# Mutating a minibinder against an Erwinia amylovora protein

An arginine just ahead of the first helix marked one end of the site on this target, a putative DNA-binding protein from Erwinia amylovora. The binder was an 84-residue helical miniprotein. Every structure and binding outcome here came from computation rather than experiment.

Target sequence: MLNRLCHLYGFTLSRLLSEVEQDGIQLLRTDSQSLWYDAQSGYRRRSVSPPAQAFQAELVEARLDVGARIDYDLPPLAGLEQHIWMLGGVLEFTLDNRHWRLEQGDCLRFHLSGRSSFHAPEATGAHYALVVARP

Starting binder: SSEELAEEAEKILIEQLKVVKKLADYKRGRALIMGKPEKEQLEARYEELDRQLREIKEELKRIGDYDLAEEVEIVIELVAEELN

Backbone model:
Amino acid sequence: MLNRLCHLYGFTLSRLLSEVEQDGIQLLRTDSQSLWYDAQSGYRRRSVSPPAQAFQAELVEARLDVGARIDYDLPPLAGLEQHIWMLGGVLEFTLDNRHWRLEQGDCLRFHLSGRSSFHAPEATGAHYALVVARP
Amino acid sequence: SSEELAEEAEKILIEQLKVVKKLADYKRGRALIMGKPEKEQLEARYEELDRQLREIKEELKRIGDYDLAEEVEIVIELVAEELN
Repeated sequence: MLNRLCHLYGFTLSRLLSEVEQDGIQLLRTDSQSLWYDAQSGYRRRSVSPPAQAFQAELVEARLDVGARIDYDLPPLAGLEQHIWMLGGVLEFTLDNRHWRLEQGDCLRFHLSGRSSFHAPEATGAHYALVVARP
Repeated sequence: SSEELAEEAEKILIEQLKVVKKLADYKRGRALIMGKPEKEQLEARYEELDRQLREIKEELKRIGDYDLAEEVEIVIELVAEELN
């Protein structure tokens, strides 16, 4: 009576929970970072520092294809702190009725107050880091 | 072939647990960036991996490895409980 799958279940689950919960120090190698691509919008992101109960923030590396636009009508949570750091291309960002054009090296930081929009111009696309933190 | 099926089940289980952890983070409010489209894609991925495990279980039964088939059934149930 071998329990190879049951042992793998327990070991894998323990790793997923323990590395997040125990000592607060974690090295997140590139090949362990989840990738997500939304082909419909042309948005892709790498979860560089994913959700963890012991940590207040997430960090993602994001790319928008040329001409891509993402509109967020529903605020996720009031007061989320966000930092957008431009790594390449151009990002046209809107929060409520205010607009910014972000170029390489720029940082925009804010508390999410309502509707927002991310738009990458046809000529450039956008490449940026995004930090989102609980207040 | 029983060993090959076991190795395949192991890979599927690891991937499924990573998916379930992300879905749990979403459900419990830990995921600050994940939206509904990504959550729905992860749910579909969970269901596809569950289907693959069930296919492996049935193949194990067909080749007579009932002990390993039972292990697959057990982990299917354990993983589903993690979504609660």

That arginine, target R4, formed salt bridges with binder E3 and E10. The binder's first and third helices lay against target L5, C6, L8 and Y9, while the loop after its first helix reached the target's strands. Each step mutated the template, meaning the best design so far.

## Step 1: K22Q and I33R

Binder K22, in the first helix, hydrogen-bonded to target S34, and loop residue I33 lay against target R45, E58, V60 and V132. With both mutated, predicted affinity fell sharply, and the template stood. The variant could not be placed reliably. Forcing a charge against valines was a plausible cause, although neither mutation was tested alone.

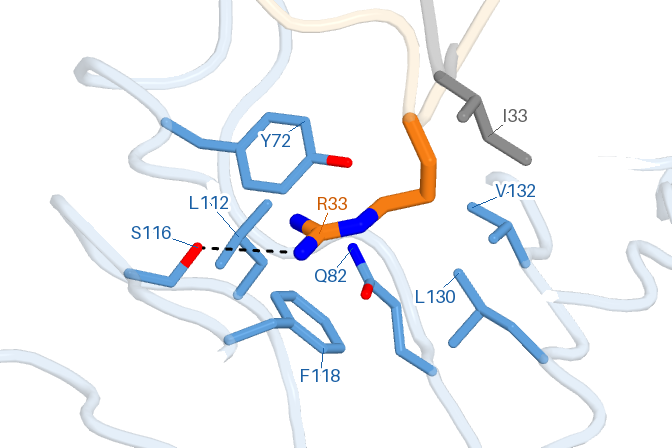
I33R near target Y72, L130 and V132, with the old side chain gray, the new one orange and target residues blue. Here and below, any dashes link polar atoms that lie close in one sampled model; the discussion ignores those that don't recur across predictions.

## Step 2: A6E and R30Y

Binder A6, in the first helix, touched target R4, and loop residue R30 touched target Q53. The pair's computed effect on binding was unfavorable, so it was dropped. E6 gained a salt bridge to R4 and Y30 still met Q53, but binder L68 and V72 lost target L5, and binder D25 lost target P51. The lost packing may have outweighed the gains.

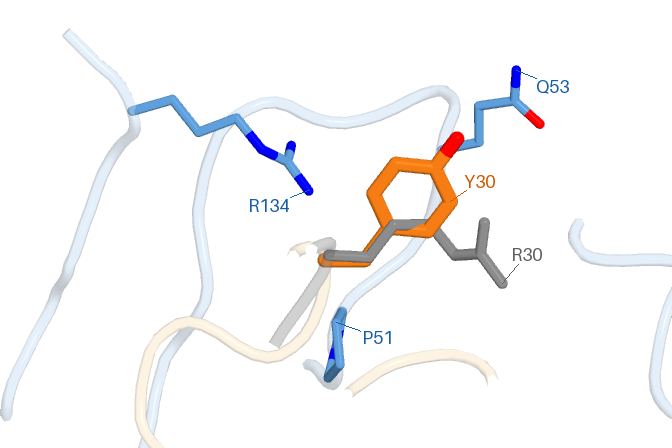
R30Y beside target P51, Q53 and R134.

## Step 3: V72A

Binder V72, in the third helix, rested on target L5. The alanine variant won on predicted affinity and became the template. A72 only grazed L5, but neighboring E71 gained packing and a backbone hydrogen bond with target C6, and binder E10 packed against target R4. The smaller side chain probably let the helices settle closer.

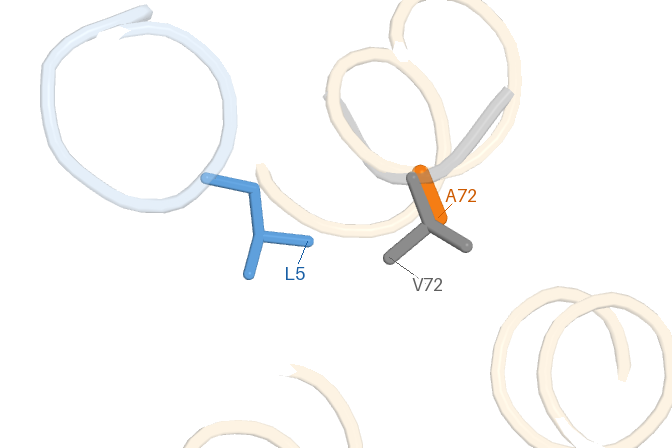
V72A beside target L5.

## Step 4: E82L

Binder E82, near the end of the third helix, hydrogen-bonded to target Y9 and touched target L13. With leucine in place, the modelled binder matched the template, which was retained. L82 packed against both residues, apparently an even trade of a hydrogen bond for nonpolar contact.

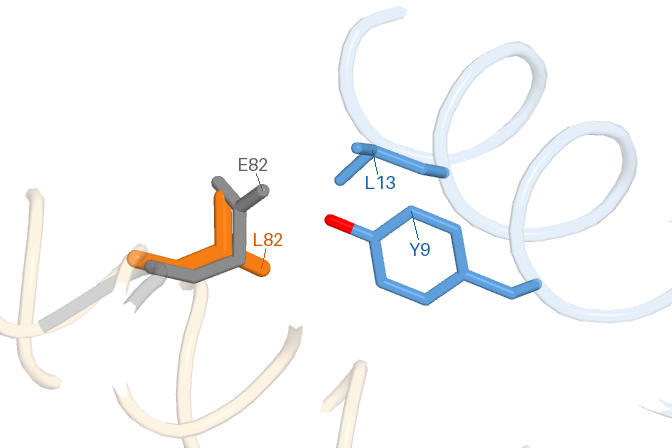
E82L beside target Y9 and L13.

## Step 5: M34D

Binder M34, in the loop, only brushed target R45. The prediction for M34D was greatly weakened binding, and it was discarded. No dependable binding mode emerged. Methionine's slight contact did not explain this, though aspartate might have altered the loop's shape.

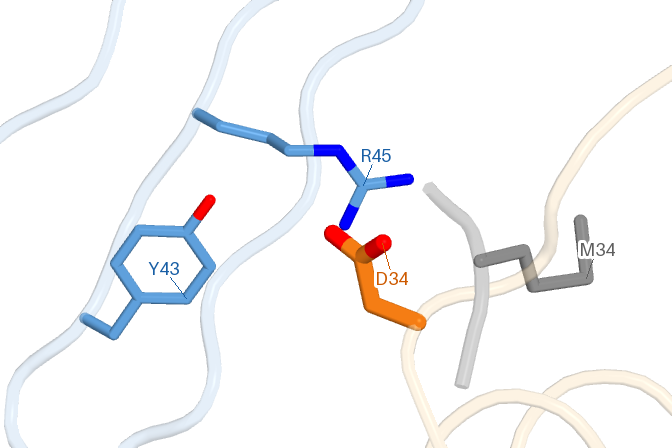
M34D laid onto the earlier design's pose, near target Y43 and R45.

## Step 6: E7W and E71W

Binder E7, in the first helix, scarcely reached target R4, whereas E71, in the third, hydrogen-bonded to the backbone of target R4, L5 and C6. The model gave the tryptophans a much weaker interface, and neither was kept. W7 found no lasting contact. W71 touched target L2, L5 and C6 without those hydrogen bonds, and binder E3 and A6 lost R4. Glutamate had probably capped the exposed amides at the start of the target helix, which tryptophan could not do.

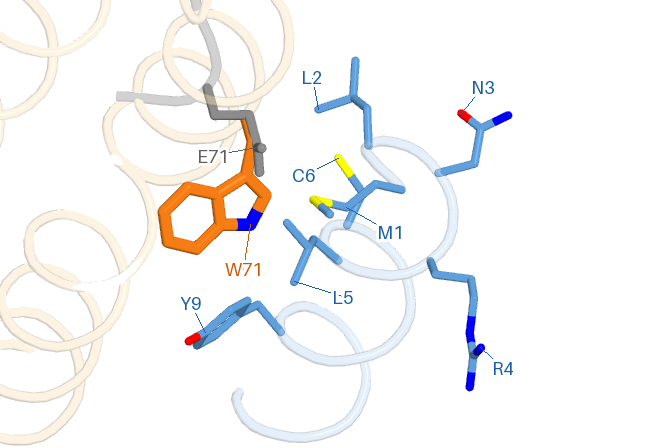
E71W among target L2, R4, L5 and C6.

## Step 7: E10R

Binder E10, in the first helix, paired with target R4 and leaned on target L8. Predicted affinity fell with the charge reversal, so glutamate stayed. R10 still met L8, but the salt bridge vanished, as did the contact between binder A6 and R4. Like charges presumably kept the arginines apart.

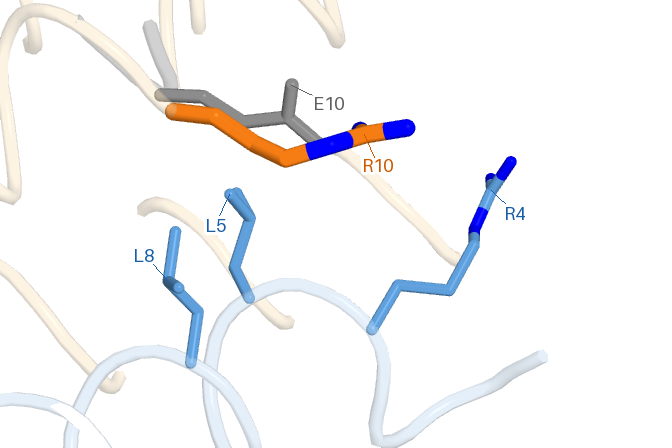
E10R beside target R4, L5 and L8.

## Step 8: L78I

Binder L78, in the third helix, lay against target Y9. The computed effect of isoleucine was strongly unfavorable, and the template stood. I78 still touched Y9, while binder E82 lost target L13. Branching near the backbone may have disturbed the helix, but the contacts hardly accounted for so large a drop.

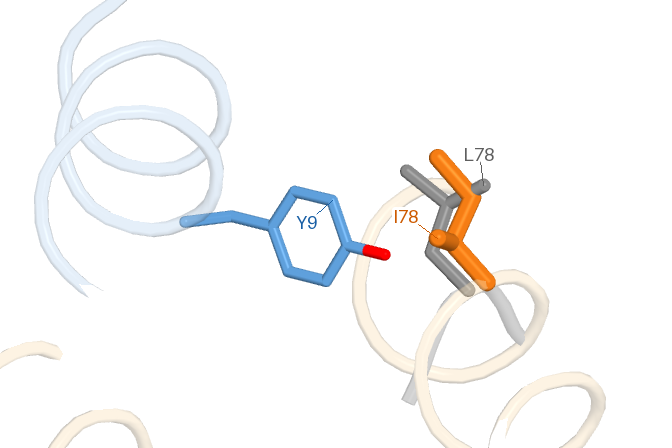
L78I beside target Y9.

## Step 9: E38W

Binder E38, in the second helix, packed against target W36 and formed a salt bridge with target R45. The tryptophan variant lost heavily on predicted affinity and was set aside. Its position on the target was uncertain. Lost charge pairing, added bulk or both could have been responsible.

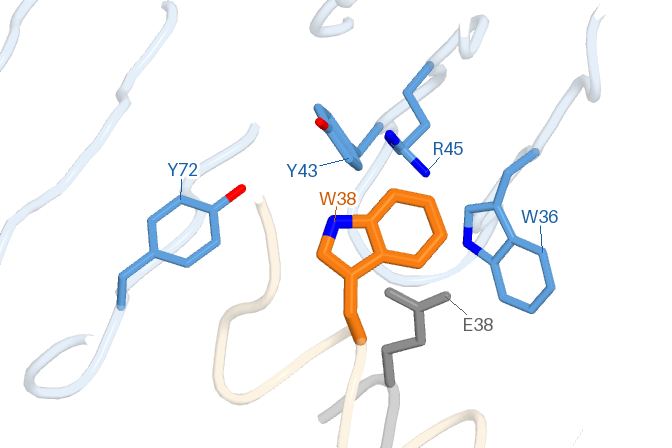
E38W near target W36, Y43, R45 and Y72.

## Step 10: K21R and E71L

In this template, binder K21 in the first helix paired with target E19, and E71 held the backbone of target R4, L5 and C6. With both mutations, the modelled binder fell far short of the template and was dropped. R21 had no stable partner. L71 touched target L5, L8 and Y9 but could not hydrogen-bond through its side chain. Suspicion again fell on the lost cap, though K21R may have contributed.

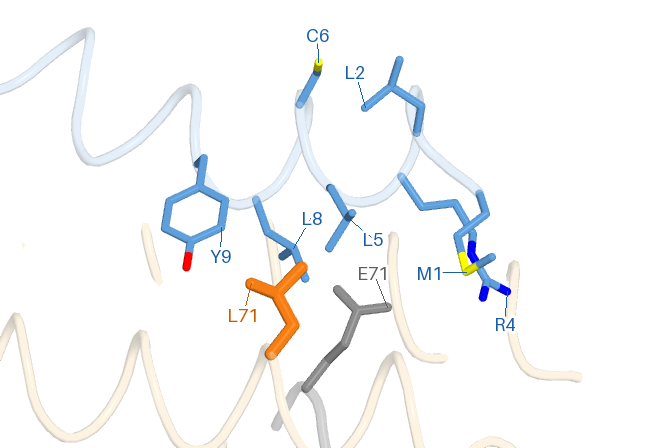
E71L among target R4, L5, C6, L8 and Y9.

## Step 11: E38K

Binder E38 still sat against target W36 and R45. For lysine, the prediction was severely weakened binding, so glutamate remained. Again no trustworthy placement emerged. Since tryptophan and lysine both removed the acid, its pairing with R45 seemed the likeliest requirement.

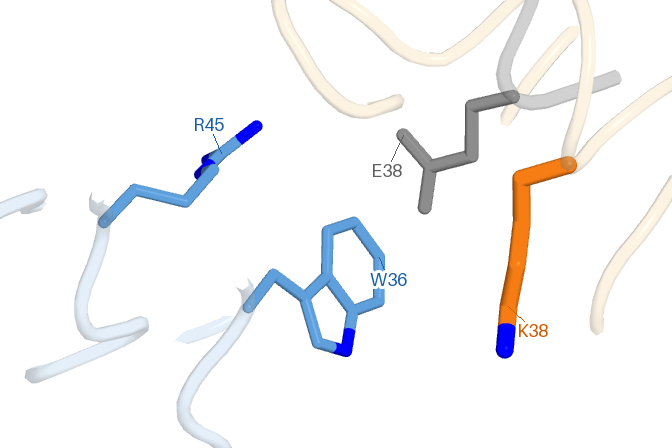
E38K near target W36 and R45.

## Step 12: G35P and L78W

Binder G35, in the loop, had no consistent target contact, and L78 rested on target Y9. The model indicated a stronger interface, and both mutations entered the template. P35 met target W36, I70 and Y72, while W78 spanned target C6 and Y9. Binder Y26 and A31 also gained contacts as K22, D25 and R30 lost theirs. Proline may have stiffened the loop and tryptophan covered more surface, but their contributions could not be separated.

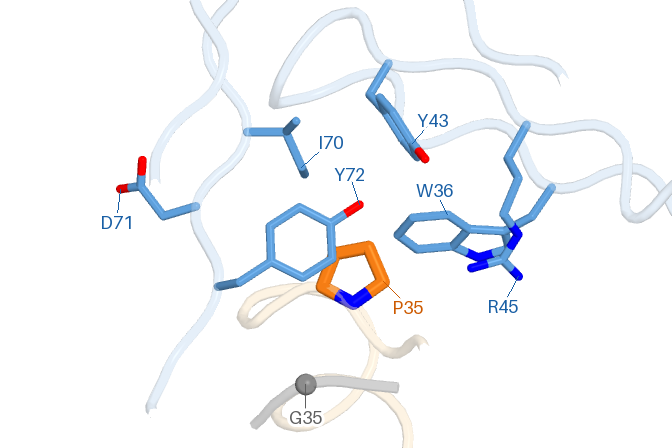
G35P among target W36, I70 and Y72.

## Step 13: K36R

Binder K36, opening the second helix, touched target D71 and D73 and shared a main-chain hydrogen bond with D71. Predicted affinity stayed about level with arginine, leaving the template unchanged. R36 added salt bridges to both aspartates but approached target R115, whose repulsion may have offset them.

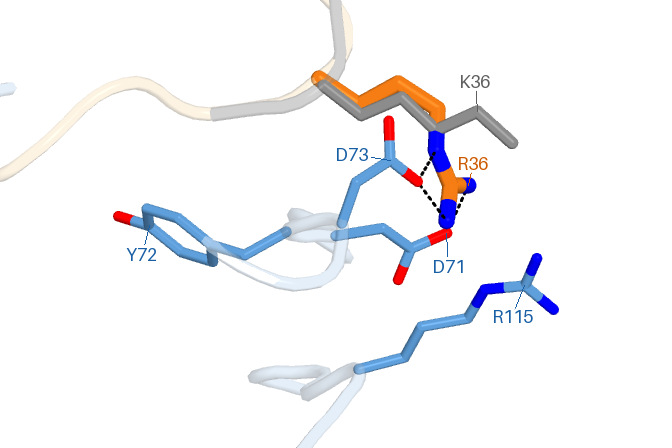
K36R beside target D71, D73 and R115.

## Step 14: R30H

Binder R30, in the loop, now only skimmed target P51, E58 and R134. Histidine's computed effect was essentially neutral, and it was not adopted. H30 was equally peripheral, which probably explained the tolerance, although binder I33 lost target V60.

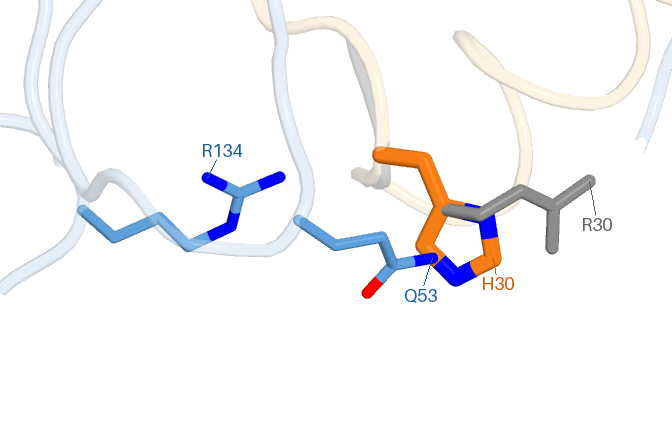
R30H near target Q53 and R134.

## Step 15: K36R and E82L

Binder K36 lay against target D71 and D73, and E82 hydrogen-bonded to target Y9. The double mutant won on predicted affinity and became the template. R36 bridged to both aspartates, still near target R115, and L82 packed against target Y9 and L13. Each mutation had tied alone, so small gains may have added up. Alternatively, L82 may have benefited from nearby W78, absent when E82L was first tried.

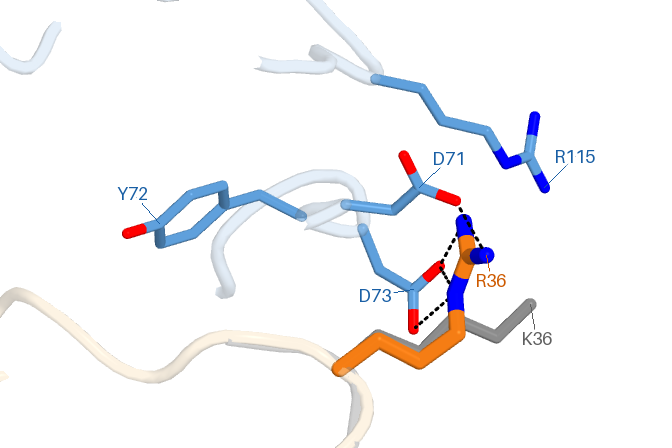
K36R with target D71, Y72, D73 and R115.

## Step 16: E71H

Binder E71 still hydrogen-bonded to the backbone of target R4, L5 and C6. With histidine in place, the modelled binder badly underperformed the template and was discarded. H71 touched only L5, and binder E10 lost its salt bridge to R4. This mutation isolated position 71 and, consistent with the tryptophan and leucine variants, suggested that packing could not replace the carboxylate cap.

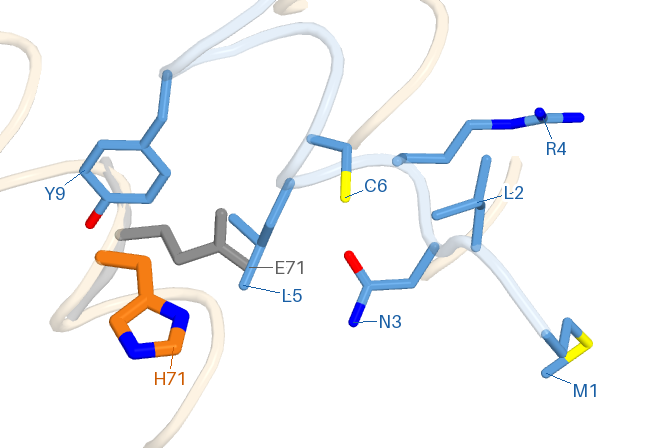
E71H among target N3, R4, L5 and C6.

## What the predictions favored

The best design carried G35P, K36R, V72A, L78W and E82L, and its predicted binding far surpassed that of the starting binder.

Final binder: SSEELAEEAEKILIEQLKVVKKLADYKRGRALIMPRPEKEQLEARYEELDRQLREIKEELKRIGDYDLAEEAEIVIEWVAELLN

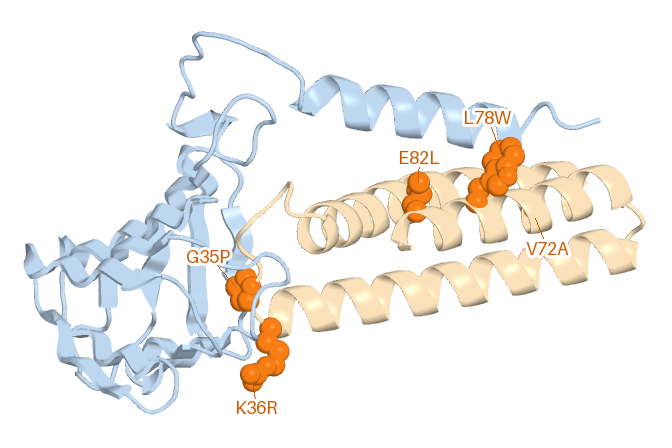
The final complex, with the target pale blue, the binder pale orange and side chains changed from the start as orange spheres.

At the start of the target's first helix, the predictions favored acids on the binder: E71 to meet the backbone and E10, alongside E3, to pair with R4. A small alanine suited binder position 72. Target Y9 was covered by nonpolar side chains, including W78 and L82, each accepted as part of a pair.

On the target's strands, the favored design placed hydrophobic L32 and I33 against V132, P35 against I70 and Y72, R36 beside D71 and D73, and acidic E38 against R45. The predictions argued against replacing binder E71 or E38, reversing the charge at 10, or introducing aspartate at 34 or isoleucine at 78, and less certainly against arginine at 33.